# Side-chain replacements in a minibinder against an LXG domain-containing protein

The target is an LXG domain-containing protein from Eubacteriales.

Target sequence: MSELEQVGAKLSQALVIIREAVDLSLQIMSQGPSKAKEVTALWENFLREFLSYIKQKSRETGRNLFSAISFPRIWPR

Starting binder sequence: SSWEDEVLRLFEELERLIERLPGLSPEIRRRALRRLREQYRDIREALREARRSSSSSSSSVDAVIGVAAQALSDLASIIIYLARAMEEEG

Modelled complex:
Amino acid sequence: MSELEQVGAKLSQALVIIREAVDLSLQIMSQGPSKAKEVTALWENFLREFLSYIKQKSRETGRNLFSAISFPRIWPR
Amino acid sequence: SSWEDEVLRLFEELERLIERLPGLSPEIRRRALRRLREQYRDIREALREARRSSSSSSSSVDAVIGVAAQALSDLASIIIYLARAMEEEG
Repeated sequence: MSELEQVGAKLSQALVIIREAVDLSLQIMSQGPSKAKEVTALWENFLREFLSYIKQKSRETGRNLFSAISFPRIWPR
Repeated sequence: SSWEDEVLRLFEELERLIERLPGLSPEIRRRALRRLREQYRDIREALREARRSSSSSSSSVDAVIGVAAQALSDLASIIIYLARAMEEEG
């Protein structure tokens, strides 16, 4: 299996888990403001850790991977 | 390809889930859906571009990483936006 095919397989596996997390998050945030706050914190921490990892890989590869990513709007306007 | 289709399907399913999500004001729901549809369009185009450049193995891996990172960041930002809206409606 090529390296690209291995990446695709890993992404497919991750998407199953992410769909479950999204479904649960939508259900939990609807239970009230305290639960919504907990969901917010979990996803903010997840996104922070993920972007920190991408920043590290951008330095290691010499590529600006952040230039291809829209900055997420975490706060409502 | 399977993962690309699954990403697009996830955004399509999220659109339907947001349309039915209770507890959102009509304004928050409209803004979330507009943002999601823009993200979907951008991701679909990015996947199309990544496929065109996949003839080089090293370039293909970088393109896949970039699209996957964009999709995950976009997904997380929508969930955070909705959760903060519900946190504030308290």

All structures and binding effects described here are computed, and none is measured experimentally.

## L10S and L75I

Replacing binder residues L10 and L75 together moves predicted binding upward from the starting design. In helix 1, L10 only packs against target R19, whereas S10 adds a hydrogen bond, a plausible advantage beside a charged group. In helix 3, L75 rests on target V22, while I75 only grazes I18 and V22. Binder W3 and E6 also gain contacts along the target's S12–R19 stretch. Neither replacement is isolated, and both enter the template, the best design so far.

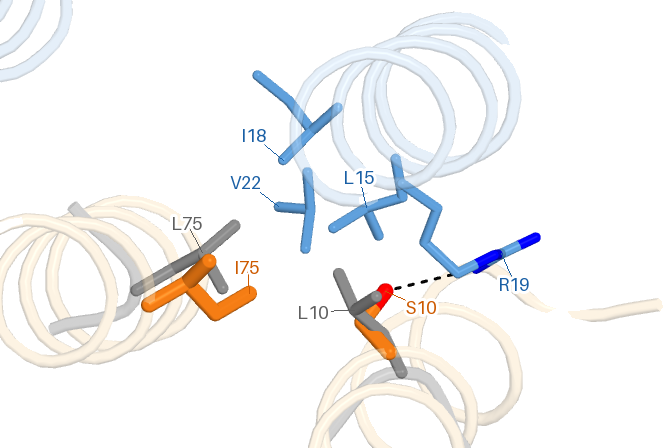
L10S and L75I with target L15, I18, R19 and V22, showing old side chains in gray, new ones in orange and target residues in blue. Here and below, any dashes link polar atoms that lie close in one sampled model; the text counts only contacts that most of the models share.

## S60L and R84Y

This variant's predicted engagement with the target fades sharply, and no reliable bound arrangement emerges. Both positions lie in helix 3. Binder S60 only brushes target L4, but R84 packs against T40 and forms a salt bridge with E44, despite lying near the target's like-charged R77. Tyrosine cannot keep that charge pairing, a possible cause, although S60L may contribute. The template stands.

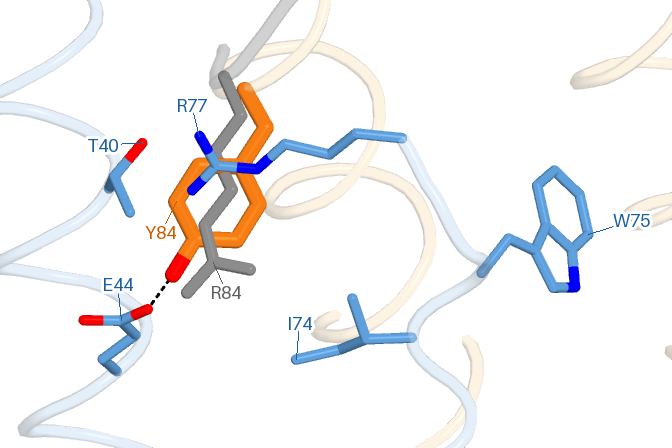
R84Y with target T40, E44, I74, W75 and R77.

## I80F

The modelled interface of I80F is far worse than that of the template, so isoleucine stays. In helix 3, I80 sits against target W43 and E44. The phenyl ring also reaches T40 and L47, but binder A83 loses V39 and T40, and R84 loses T40. The larger side chain probably holds the next helical turn away from the target.

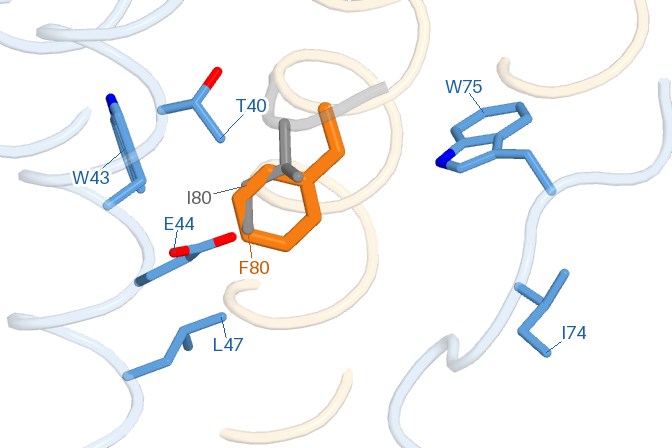
I80F with target T40, W43, E44 and L47.

## A69L

Predicted binding of the A69L variant is judged worse than the template's, and it is dropped. Binder A69, in helix 3, lies against target F50 and I69. Leucine keeps both and adds I54, while binder W3 gains packing on S12. These gains do not explain the decline, though a snug site may simply suit the smaller residue.

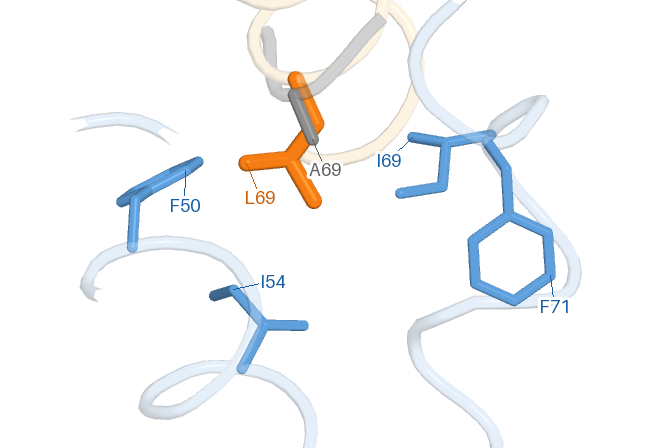
A69L with target F50, I54, I69 and F71.

## G66S and S77R

The model indicates that G66S and S77R together strengthen the interface. Both sit in helix 3. Glycine barely meets target L65 and I69, whereas serine hydrogen-bonds to the loop backbone at L65, S67 and A68. Loops often leave backbone groups free for such a hydroxyl. Binder S77 skims target P72, while the longer arginine packs against L47. Binder I65 gains contact with target L65, and Q70 loses its contacts with target S70. Both replacements are carried forward, with their separate shares unknown.

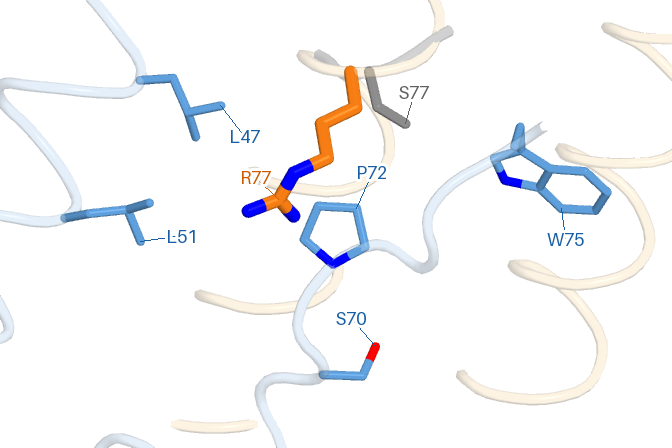
S77R with target L47, L51, S70, P72 and W75.

## Q70H

For Q70H, the direction of predicted binding is upward, and the variant becomes the template. In helix 3, glutamine packs against target I69. Histidine instead hydrogen-bonds to the backbone of target F66 and lies against F66 and F71. Binder helix 2 also joins in, with D42 meeting target P72, and I43 and A46 meeting F71. A ring that is both aromatic and polar appears to suit this phenylalanine-bearing loop.

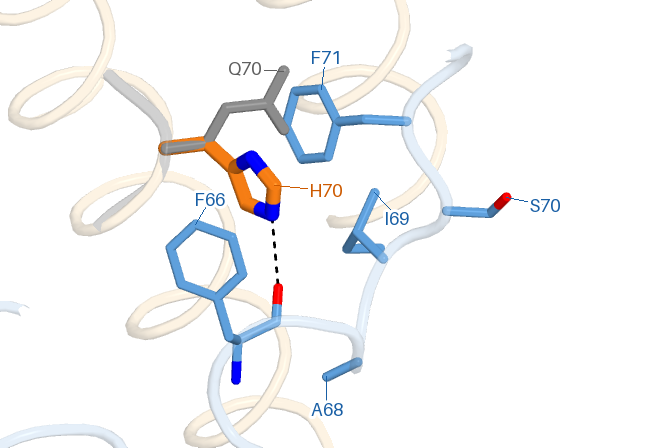
Q70H with target F66, A68, I69, S70 and F71.

## I28A and S58Q

This variant's engagement with the target likely remains steady. Position 28, in helix 2, has no persistent target contact as either isoleucine or alanine. Loop residue S58 has none either, and glutamine there only just reaches target R63. Both sites seem too peripheral to matter much, and the template is unchanged.

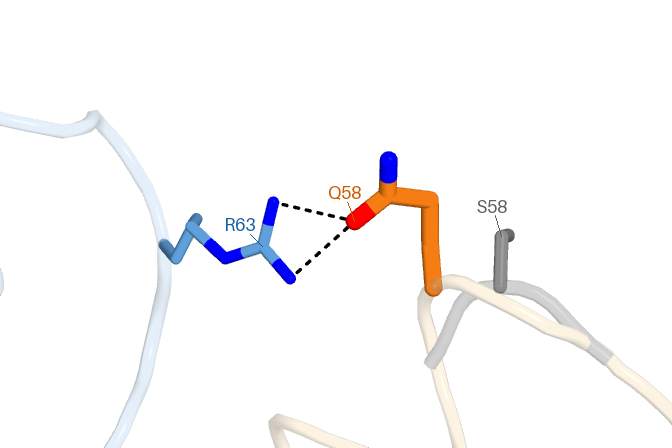
S58Q with target R63.

## D42Q and L72I

The predicted interface with D42Q and L72I is about equal to that of the template, and neither is adopted. In helix 2, glutamine gives up the contact of D42 with target P72. In helix 3, isoleucine keeps the packing of L72 on target I18 and F50 and adds F46. Elsewhere, binder S2 gains a hydrogen bond to S12, and S66 loses packing on I69. The hydrophobic patch seems to accept either isomer.

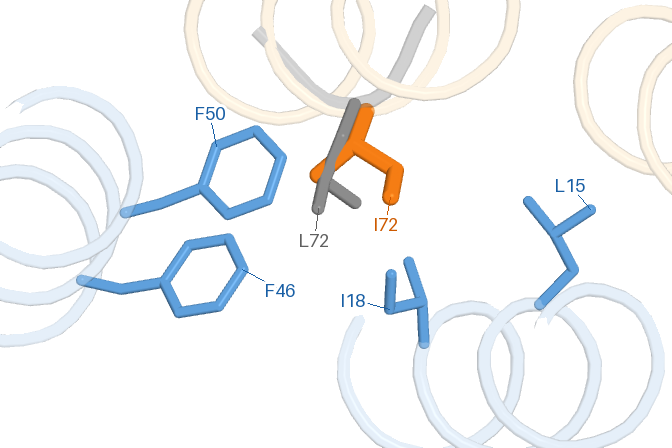
L72I with target L15, I18, F46 and F50.

## L17Y and S66I

Compared with the template, this variant is judged far worse in predicted binding and is set aside. In helix 1, tyrosine contacts target L26 as L17 does. In the template, binder S66 now hydrogen-bonds to the backbone of target F66 and I69 and packs on A68 and I69. Isoleucine, lacking a hydroxyl, touches only L65. Binder E6 and S10 also lose hydrogen bonds to R19, and E6 loses packing on S12. Both regions are disturbed, so either replacement could be responsible.

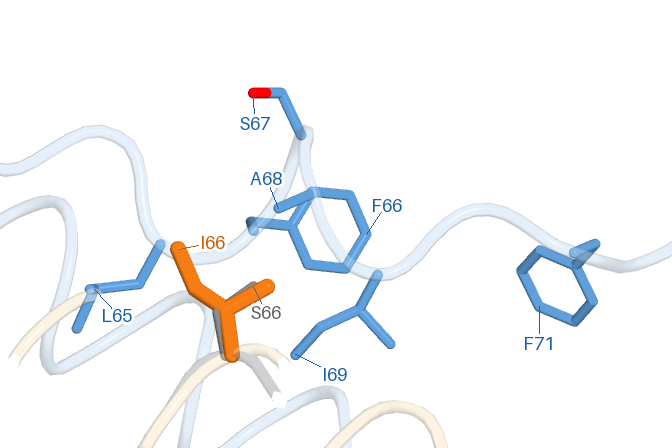
S66I with the target loop residues L65, F66, S67, A68, I69 and F71.

## L17K and D42Q

In the model, L17K with D42Q leaves the interface about as strong as before. Lysine keeps the leucine's contact with target L26 and adds packing and a salt bridge with D23. Glutamine this time retains target P72. Binder A46 gains target I69, while S66 loses it and M86 loses S30. The salt bridge brings no net benefit, perhaps because it is exposed to water or offset by those losses. The template is retained.

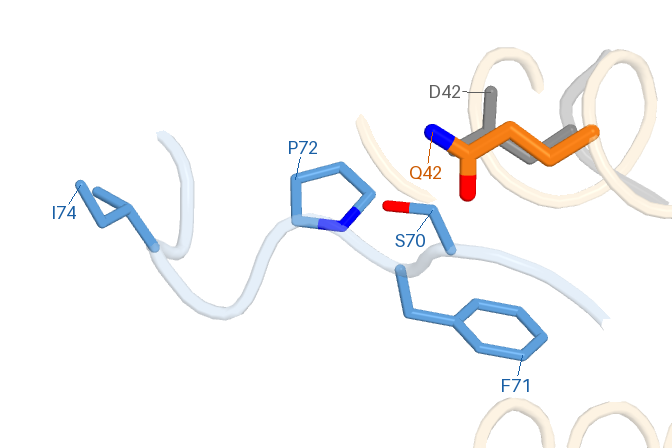
D42Q with target S70, F71, P72 and I74.

## S58Q

S58Q alone shifts predicted binding in neither direction and is not kept. The loop serine has no lasting target contact, while glutamine packs against target R63. As in the pairing with I28A, reaching this flexible arginine appears to add little.

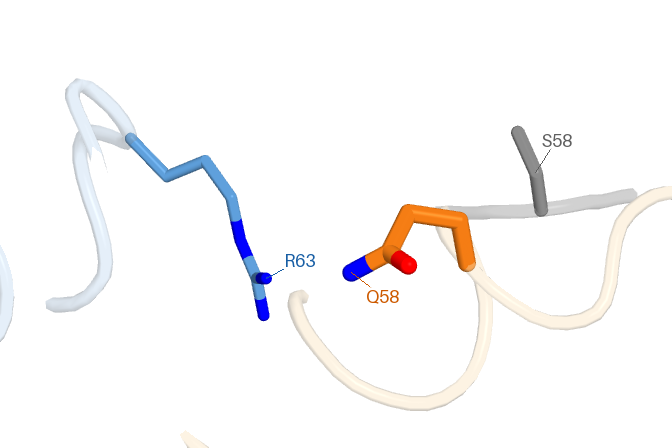
S58Q with target R63.

## E6R and A68R

Predicted engagement falls steeply in this variant, which has no dependable docked structure and is discarded. In helix 1, E6 packs against target S12 and L15 and holds R19 through a salt bridge and a backbone hydrogen bond. Arginine would replace that attraction with repulsion. In helix 3, A68 faces target L11, a nonpolar neighbor poorly matched to a long, charged side chain. Either change could account for the loss.

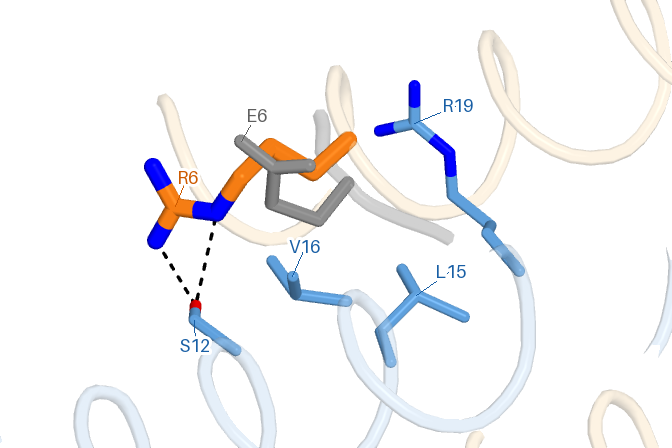
E6R with target S12, L15, V16 and R19.

## S10E and R84Y

The interface with S10E and R84Y is expected to be far worse than the template's, and the model finds no trustworthy placement. Glutamate removes the hydroxyl with which S10 bonds to target R19, although its charge could in principle suit arginine. Tyrosine again removes the salt bridge to target E44. Two collapses sharing R84Y point toward that replacement, but it is never tested alone. The template stays.

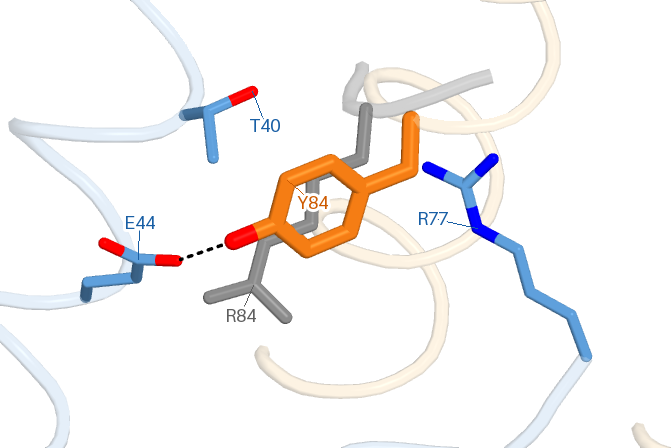
R84Y with target T40, E44 and R77.

## R35I and I43M

This variant's computed binding is judged equivalent to the template's, so it is not carried forward. Both positions lie in helix 2. Isoleucine keeps the contact of R35 with target W75 and adds P76, and methionine replaces I43 against target F71. Binder I75 also gains packing on I18. These contacts seem to need nonpolar surface more than a particular shape.

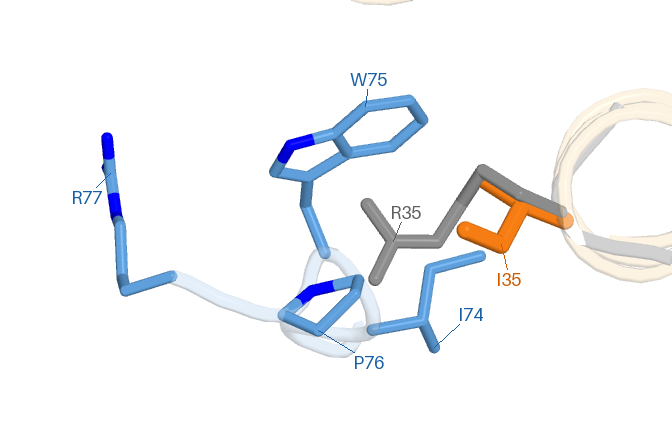
R35I with target I74, W75, P76 and R77.

## E38Q and S66P

The model suggests that E38Q with S66P weakens the interface, and the template is kept. Position 38, in helix 2, makes no sustained target contact before or after. Proline at 66 loses serine's backbone hydrogen bonds and packs only on target L65. Binder H70 also loses its bond to F66, while I43 and A63 lose F71 and I69, respectively. With the losses clustered on this target loop, S66P is the likelier cause.

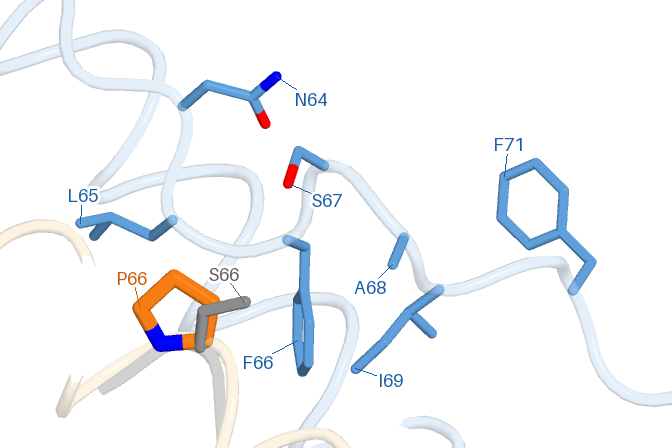
S66P with target L65, F66, S67, A68, I69 and F71.

## I80S and M86L

Predicted binding moves far downward with I80S and M86L, and no credible complex forms. In helix 3, serine removes most of the nonpolar surface that I80 sets against target W43 and E44. Leucine puts a branched side chain where M86 meets target M29 and S30. Together with I80F, this suggests a narrow size preference at position 80, although M86L may share the cause. Neither is retained.

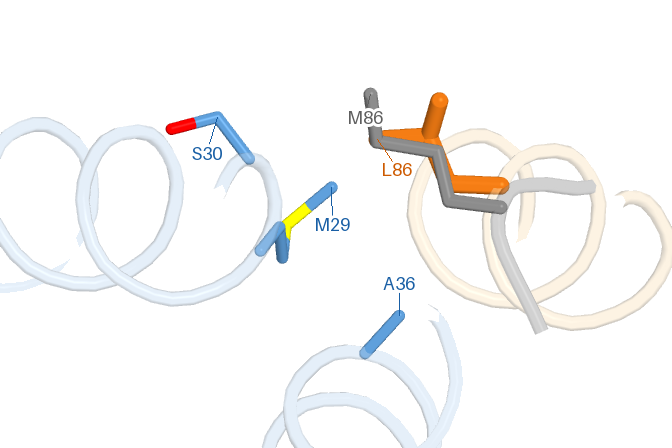
M86L with target M29, S30 and A36.

## The final design and what the target favors

The best design overall carries L10S, G66S, Q70H, L75I and S77R. Its predicted binding is far better than that of the starting design, and its interface is modelled with confidence.

Final binder sequence: SSWEDEVLRSFEELERLIERLPGLSPEIRRRALRRLREQYRDIREALREARRSSSSSSSSVDAVISVAAHALSDIARIIIYLARAMEEEG

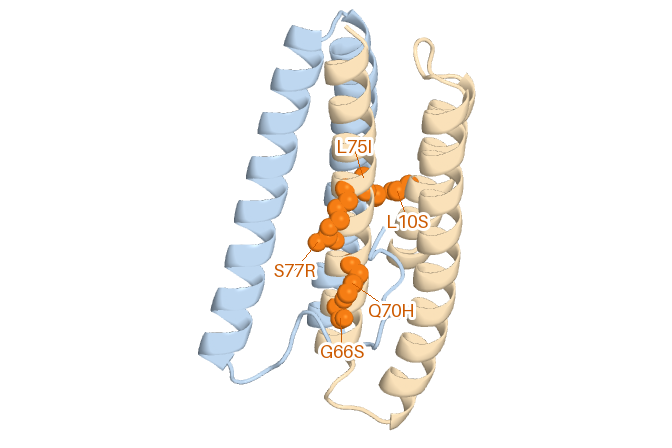
The final complex, with the target in pale blue, the binder in pale orange and side chains that differ from the start as orange spheres.

The predictions favor a closely fitted nonpolar face on binder helix 3. It has alanine at 69 against target F50, leucine or isoleucine at 72 against I18 and F50, and isoleucine at 80 against W43. Small residues at 68, 76 and 83 complete that face, and arginine at 77 rests on target L47.

At the target's F66–F71 loop, the predictions favor side chains that hydrogen-bond to backbone: histidine at binder position 70, the one gain traced to a single replacement, and probably serine at 66. The best design also sets E6 and S10 against target R19, and R84 against target E44, although the evidence for each comes from paired replacements. Binder positions 28, 35, 42, 43 and 58 appear tolerant of the changes tried.

The clearest things to avoid are leucine at 69 and phenylalanine at 80, which reach more target residues yet lower predicted binding. Paired variants also argue against losing the hydroxyl at 66, shrinking residue 80, placing arginine at 6 or 68, or giving up the positive charge at 84.